The target is an HTH merR-type domain-containing protein from Acrocarpospora pleiomorpha, possibly a single domain of it, and the binder is a nanobody.

Target sequence: MSGAAEVVGWTIEEAAALLDPPMTAEEIRALVLVFALHPTGHRRGGRGRPAPTYDQAELLRAHAAAVTIRAGHPLVPAPRIDPIS

Starting nanobody: QVQLQESGGGLVQAGGSLRLSCAASGQISSISFMGWFRQAPGKEREFVALILRSTGLTYYADSVQGRFTISRDNAETTVYLQMNSLKPEDTAVYYCAAHPRGVDADDEDSFYWGQGTQVTVSS

The two are predicted to dock like this:
């Protein structure tokens, strides 16, 4: 009946384990906000609430954008906070 | 429970600067990240900047990158938004937001929001 393509979903914790370069679950949670990602389903949970899952392709695009943003940080000298100066 | 109080908004000429402040109180140890959103009349609320509490990493919307800087005080209870090189397009109500640990960021009801502070940039 349905011909819809299967959406591959990751939880935030799965994405944290699978993405390269790696990112913490905390950072990925922030990226969900930054890029307005919506859950596509939920992972069954043993205990506690079900974990939402997000489309893998959207997470990969958000991750790639975040890596580009991090790589594009200004090259002008930031204030030094190390004790060396 | 977490309460957020913004301040620092106002009227400024294009090219000018403003600094917004957001003071958090209550159970602030439960916050994962804090940030700023803005809403211009007739538009949806949009992301501006955020800072992760645990690492201090920052993210910016493309439209403000290089002009705005998010920072925090040593106690990590106050977040600032330094807005330089302001444009009329930056005119909006700016909202402080805080997001709790371990909760998905896909539901605005899971955020703590401030009341908003108006920023108006005249040409």
């Amino acid at each position: 009946m349905s011909g819809a393509a299967e959406v591959v979903g990751w939880t935030i914790e799965e994405a944290a384990a699978l993405l390269d370069p790696p990112m913490t679950a905390e950072e990925i949670r922030a990226l969900v906000l930054v890029f307005a990602l919506h859950p596509t389903g939920h992972r069954r949970g043993g205990r506690g609430r079900p974990a939402p899952t997000y489309d893998q392709a959207e997470l990969l695009r958000a991750h790639a954008a975040a890596v580009t943003i991090r790589a594009g940080h200004p090259l002008v000298p930031a204030p030094r906070i190390d004790p060396i100066s | 429970q977490v309460q957020l109080q913004e301040s620092g908004g106002g009227l400024v000429q294009a090219g000018g600067s403003l600094r917004l402040s957001c003071a958090a109180s209550g159970q602030i140890s439960s916050i994962s990240f804090m940030g700023w959103f803005r809403q211009a009349p007739g538009k949806e609320r949009e992301f501006v900047a955020l800072i992760l509490r645990s690492t201090g990493l920052t993210y910016y919307a493309d439209s403000v990158q290089g002009r705005f800087t998010i920072s925090r005080d040593n106690a990590e209870t106050t977040v600032y938004l330094q807005m330089n090189s302001l444009k009329p397009e930056d005119t909006a109500v700016y909202y402080c937001a805080a997001h709790p640990r371990g909760v998905d960021a896909d539901d605005e009801d899971s955020f703590y929001w401030g009341q908003g502070t108006q920023v108006t940039v005249s040409s």

The site centers on a target helix with an acidic end, E26 and E27, followed by a hydrophobic stretch including A30, L31, L33 and V34. The starting nanobody covers that stretch with F33, F37, F47, L50 and Y59, and meets the glutamates with L52, S54, Y59 and R101. Numbering is sequential along each chain, and all mutations are in the binder.

Structures and outcomes are computed, not measured, with each effect drawn from a comparison of predicted interfaces.

## Candidate 1: F111W

F111 in CDR3 rests against target L33. With tryptophan there, predicted affinity is essentially unchanged, and the starting design remains the running best. The pose shifts and binder A105 reaches target V32, but W111 still lies on L33, so the larger ring seems to add little.

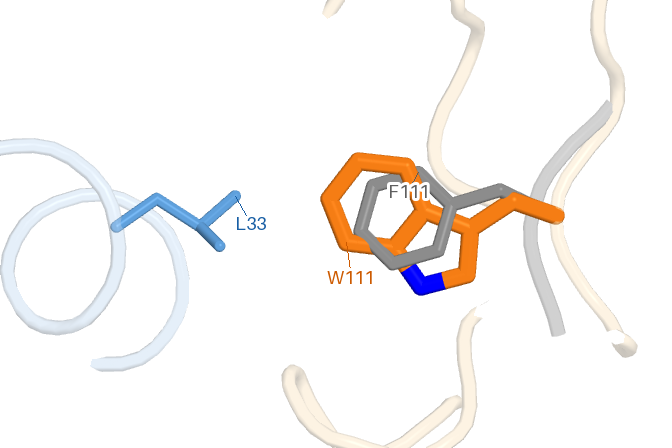
F111W beside target L33, with the old binder laid onto the new pose, the old side chain gray, the new one orange and target residues blue. Only one of the repeated predictions is pictured each time, with dashes for its possible hydrogen bonds; the text follows the consensus of the predictions, so the two can differ.

## Candidate 2: S54L and G102W

S54 in CDR2 hydrogen-bonds to target E26, while G102 in CDR3 grazes target R29. The pair underperforms in silico and is dropped. No reliable pose emerges. Leucine cannot supply serine's hydroxyl, and tryptophan may crowd the loop, so either could be responsible.

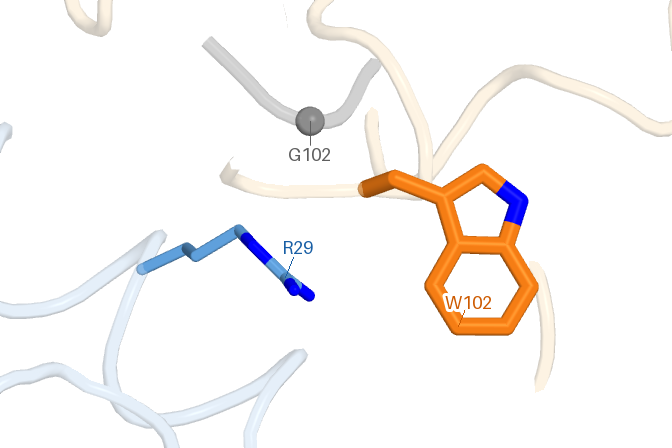
G102W with target R29.

## Candidate 3: Y59F and H99F

Y59 in CDR2 hydrogen-bonds to target E27 and lies against E27, L31 and A66; H99 in CDR3 just reaches target R29. The calculation has no clear preference, and neither mutation is kept. In a shifted pose, F59 contacts target L31 and V34, and F99 meets L33. New hydrophobic packing may offset the lost hydrogen bond.

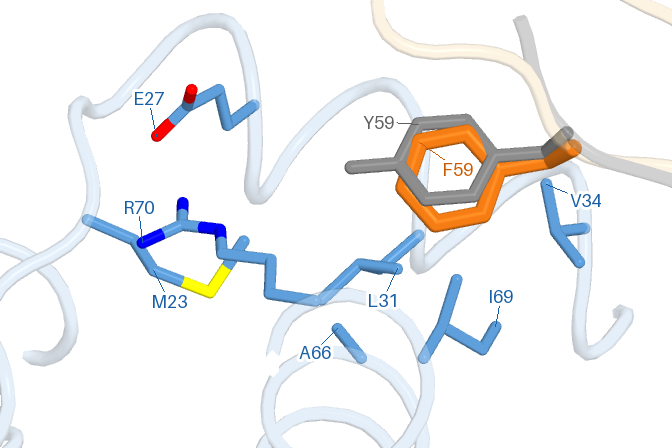
Y59F among target residues including E27, L31, V34 and A66.

## Candidate 4: L57I

L57 in CDR2 makes only glancing contact with target E27. Isoleucine outperforms it in silico, giving a new running best. I57 packs against target R70 as the pose shifts. Binder V103 gains a backbone hydrogen bond to target R29, and Y59 stops packing against target E27 but keeps its hydrogen bond. Branching nearer the backbone may seat CDR2 better.

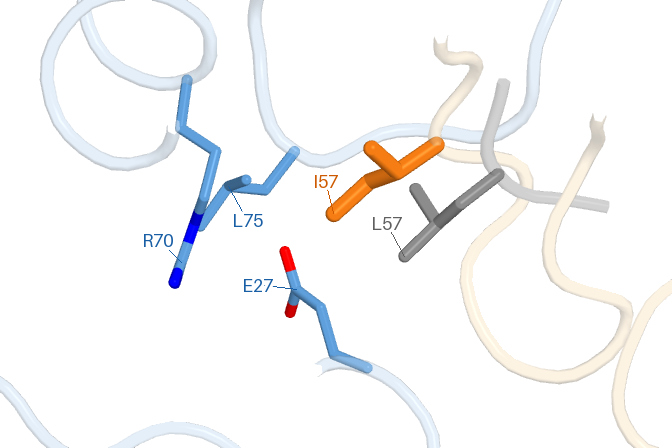
L57I with target E27, R70 and L75.

## Candidate 5: G56L and R101N

G56 in CDR2 skims target V76, P77 and A78. R101 in CDR3, initially salt-bridged to target E26, now only brushes it. Predicted affinity decreases, so the running best stands. The binder cannot be placed with confidence; one possibility is that the CDR2 turn needs glycine's small size or flexibility.

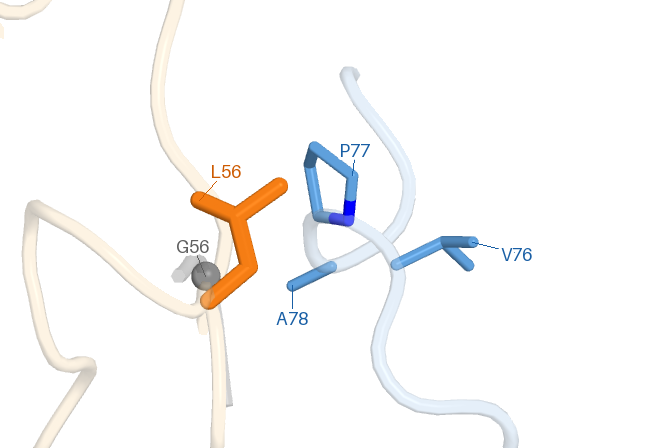
G56L near target V76, P77 and A78, with the variant laid onto the earlier design's pose.

## Candidate 6: G56M and V103Y

G56 borders target residues 76 to 78, and the backbone of V103 in CDR3 hydrogen-bonds to target R29. This combination is disfavored by the calculation and set aside. M56 finds no consistent partner, and Y103 scarcely reaches target R49. Framework F37 and F47 lose target L33, and binder D104 loses a salt bridge to R29, suggesting that added bulk disturbs the wider interface.

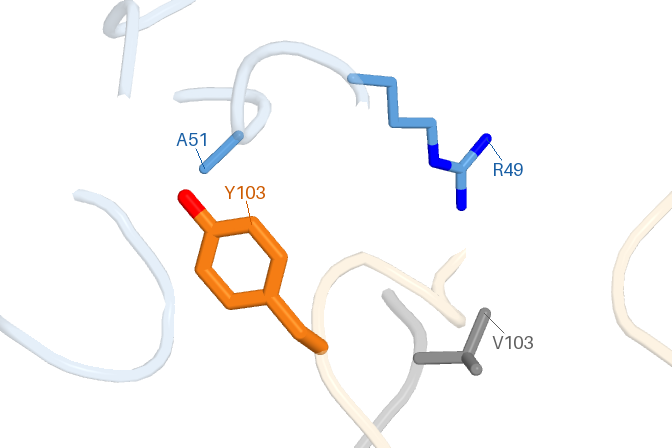
V103Y near target R49 and A51, with the old binder laid onto the new pose.

## Candidate 7: S32P and D106G

S32 in CDR1 touches and hydrogen-bonds to target E26, while D106 in CDR3 sits against target P39 and P52. The candidate underperforms the running best in silico and is not retained. Its pose is uncertain. Proline restricts a backbone and glycine loosens one, so either loop might change shape.

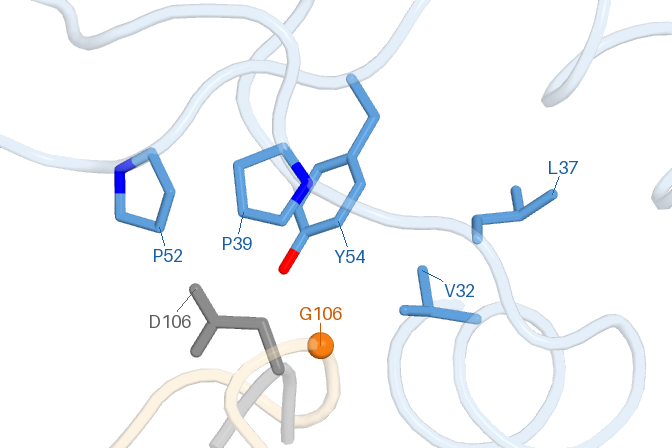
D106G with target V32, L37, P39, P52 and Y54.

## Candidate 8: Y59L and R101A

In the running best, Y59 hydrogen-bonds to target E27 and spans L31, V34, A66 and I69, whereas R101 hardly meets target E26. Predicted affinity decreases sharply, and both mutations are discarded. No dependable pose remains. Losing the well-packed aromatic ring is the likelier cause, especially as phenylalanine is tolerated in candidate 3, though R101A may contribute.

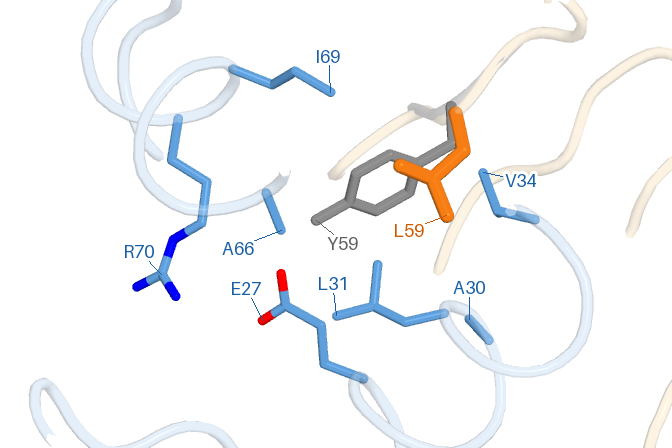
Y59L among target residues including E27, L31, V34, A66 and I69, with the variant laid onto the earlier design's pose.

## Candidate 9: T55M and I57K

Both positions are in CDR2, where T55 lightly touches target V76 and P77, and I57 leans on target R70. The calculation disfavors the pair, leaving the running best in place. The new contacts are unresolved. Lysine would bring positive charge close to R70, a plausible penalty that cannot be separated from the methionine's effect.

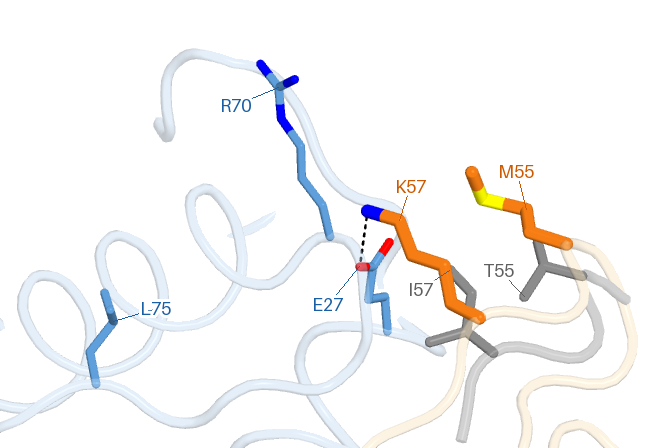
I57K and T55M with target E27, R70 and L75.

## Candidate 10: R101E

This mutation reverses the charge of R101, which has marginal contact with target E26. It performs on a par with the running best in silico and is not adopted. E101 packs against E26 despite their like charges, which suggests that positive charge here matters little in this pose.

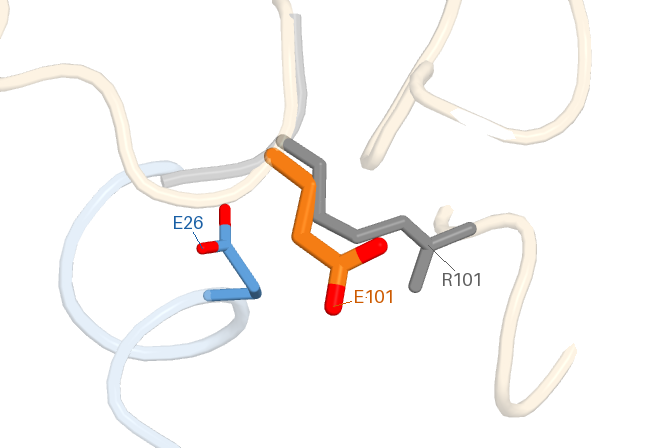
R101E beside target E26.

## Candidate 11: F33G and L52S

F33 in CDR1 covers target R29, A30 and L33, and L52 in CDR2 lies along target E27. Shrinking both is strongly disfavored by the calculation, and the original residues stay. The complex has no trustworthy pose. The mutations probably strip packing from the center of the site, although their shares are unknown.

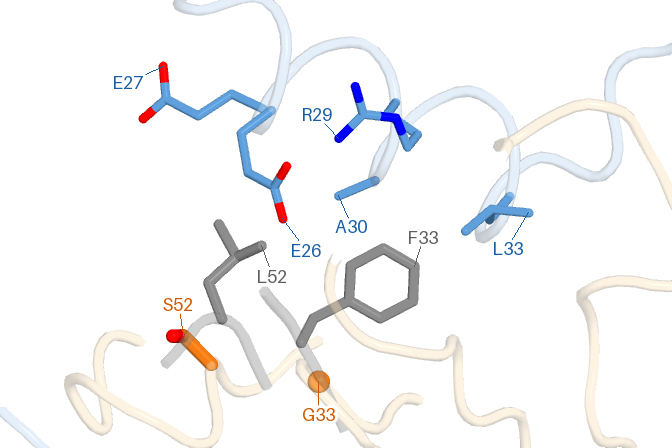
F33G and L52S with target E26, E27, R29, A30 and L33.

## Candidate 12: S32E and L50F

S32 hydrogen-bonds to target E26, and L50 in CDR2 fits against target A30 and V34. Together the mutations decrease predicted affinity, so neither carries forward. Without a reliable pose, the reasons are tentative: glutamate may repel E26, and phenylalanine may be too large for the space leucine fills.

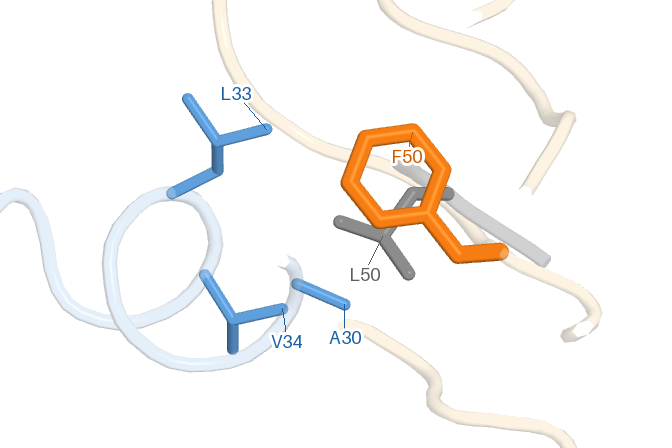
L50F with target A30, L33 and V34.

## Candidate 13: A105G and D106N

In CDR3, A105 contacts target R29, and D106 contacts target P39 and P52. Predicted affinity increases greatly, and this becomes the running best. G105 has no lasting target contact, while N106 moves onto target L33. Binder D104 gains packing against target I12, and V103 gives up its backbone bond to R29. A more flexible, less acidic loop may settle better over the helix, but this comparison alone cannot divide the credit.

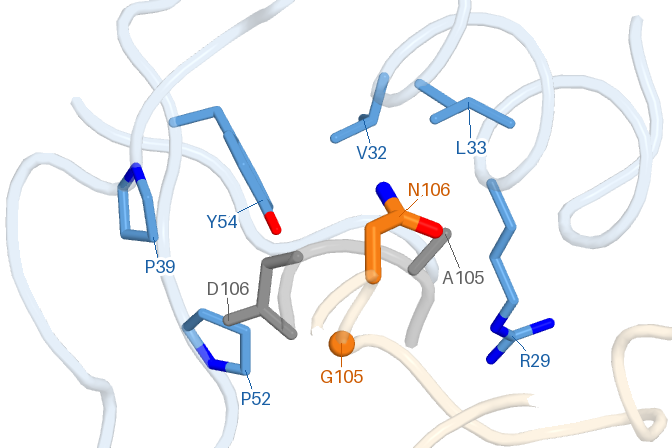
D106N and A105G with target residues including R29, L33, P39 and P52.

## Candidate 14: N106D

This mutation restores aspartate in place of N106, which rests on target L33, and leaves G105 intact. It underperforms in silico by a wide margin, so asparagine stays. The pose shifts and D106 meets target V32 and Y54. Binder V103 regains its bond to R29, but R101 loses its packing against target E26 and D104 loses target I12.

The reversal shows that N106 matters when G105 is present. Since the two side chains are similar in size, the likely explanation is that a neutral amide lies against hydrophobic L33 more readily than a carboxylate.

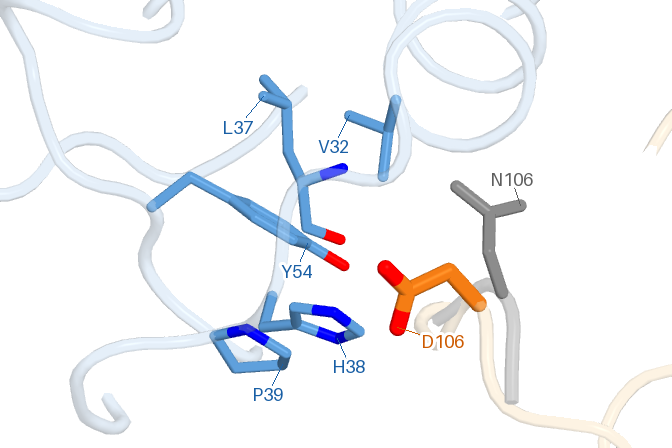
N106D with target V32, L37, H38, P39 and Y54, with the old binder laid onto the new pose.

## Candidate 15: S32G and S110K

S32 still touches and hydrogen-bonds to target E26, while S110 in CDR3 has no regular contact with the target. The calculation favors this pair, and both mutations join the running best. G32 only grazes E26, binder L52 gains packing against that glutamate, and K110 finds no stable partner. Glycine may make room near E26, or lysine may complement the acidic site from a distance; the contacts do not settle the matter.

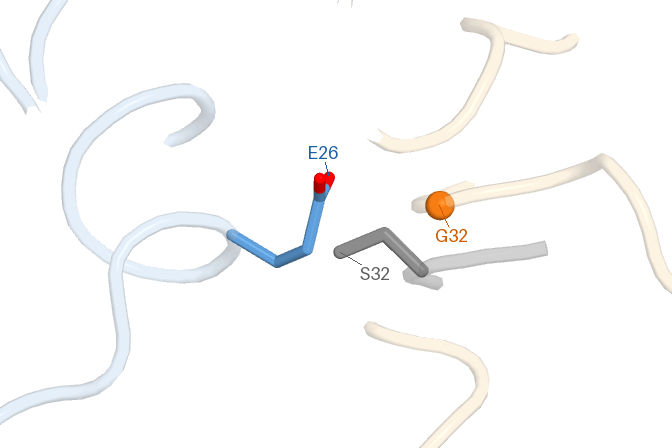
S32G beside target E26.

## Candidate 16: I57K and G102F

I57 now only brushes target E27 and R70, and the backbone of G102 hydrogen-bonds to target E26. Predicted affinity decreases steeply, and the pair is rejected. No clear pose is found. Phenylalanine may disrupt the close backbone approach to E26, and lysine may again be poorly suited near R70, but neither mutation is tested alone.

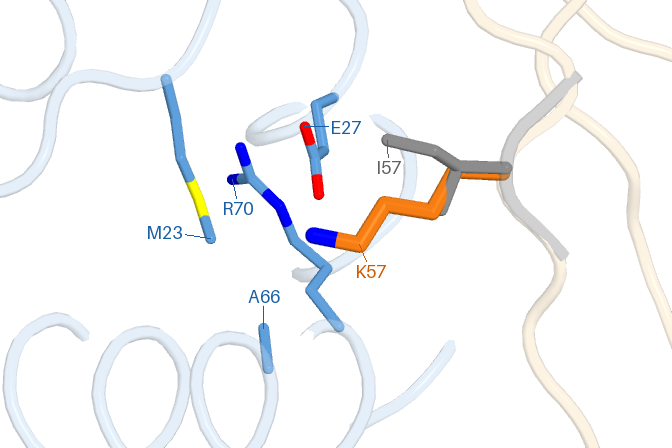
I57K with target M23, E27, A66 and R70, with the variant laid onto the earlier design's pose.

## The design and the site's preferences

The overall best is candidate 15, which carries S32G, L57I, A105G, D106N and S110K. It far outperforms the starting nanobody in silico, and its interface is predicted with confidence.

Final sequence: QVQLQESGGGLVQAGGSLRLSCAASGQISSIGFMGWFRQAPGKEREFVALILRSTGITYYADSVQGRFTISRDNAETTVYLQMNSLKPEDTAVYYCAAHPRGVDGNDEDKFYWGQGTQVTVSS

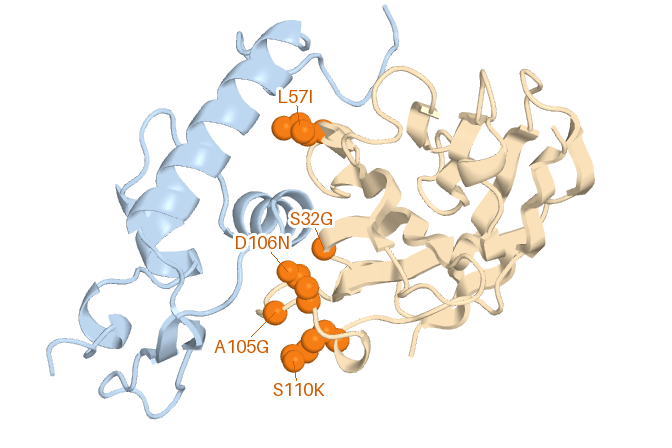
The whole final complex, with the target pale blue, the binder pale orange and side chains that differ from the start as orange spheres.

The predictions favor a hydrophobic cover over target A30, L33 and V34, supplied by binder F33, F37, F47 and L50. An aromatic residue at binder position 59 extends that cover, with tyrosine reaching target L31, A66 and I69 while hydrogen-bonding to E27. At the acidic end, binder L52 packs against both glutamates and the G102 backbone bonds to E26, whereas positive charge at 101 appears dispensable.

The clearest single-position preferences in the binder are isoleucine over leucine at 57 and neutral asparagine over aspartate at 106. With G105 and N106, binder D104 is modelled against target I12 and P52, salt-bridged to R29. G32 and K110 are favored as a pair.

The calculation argues against aspartate at binder position 106 alongside G105. It also disfavors designs that put bulky residues at 56 or 102, place lysine at 57, remove the ring at 59, shrink 33 and 52 together, or combine an acid at 32 with a ring at 50. Those further warnings all come from paired mutations, so the blame on any one position remains an inference.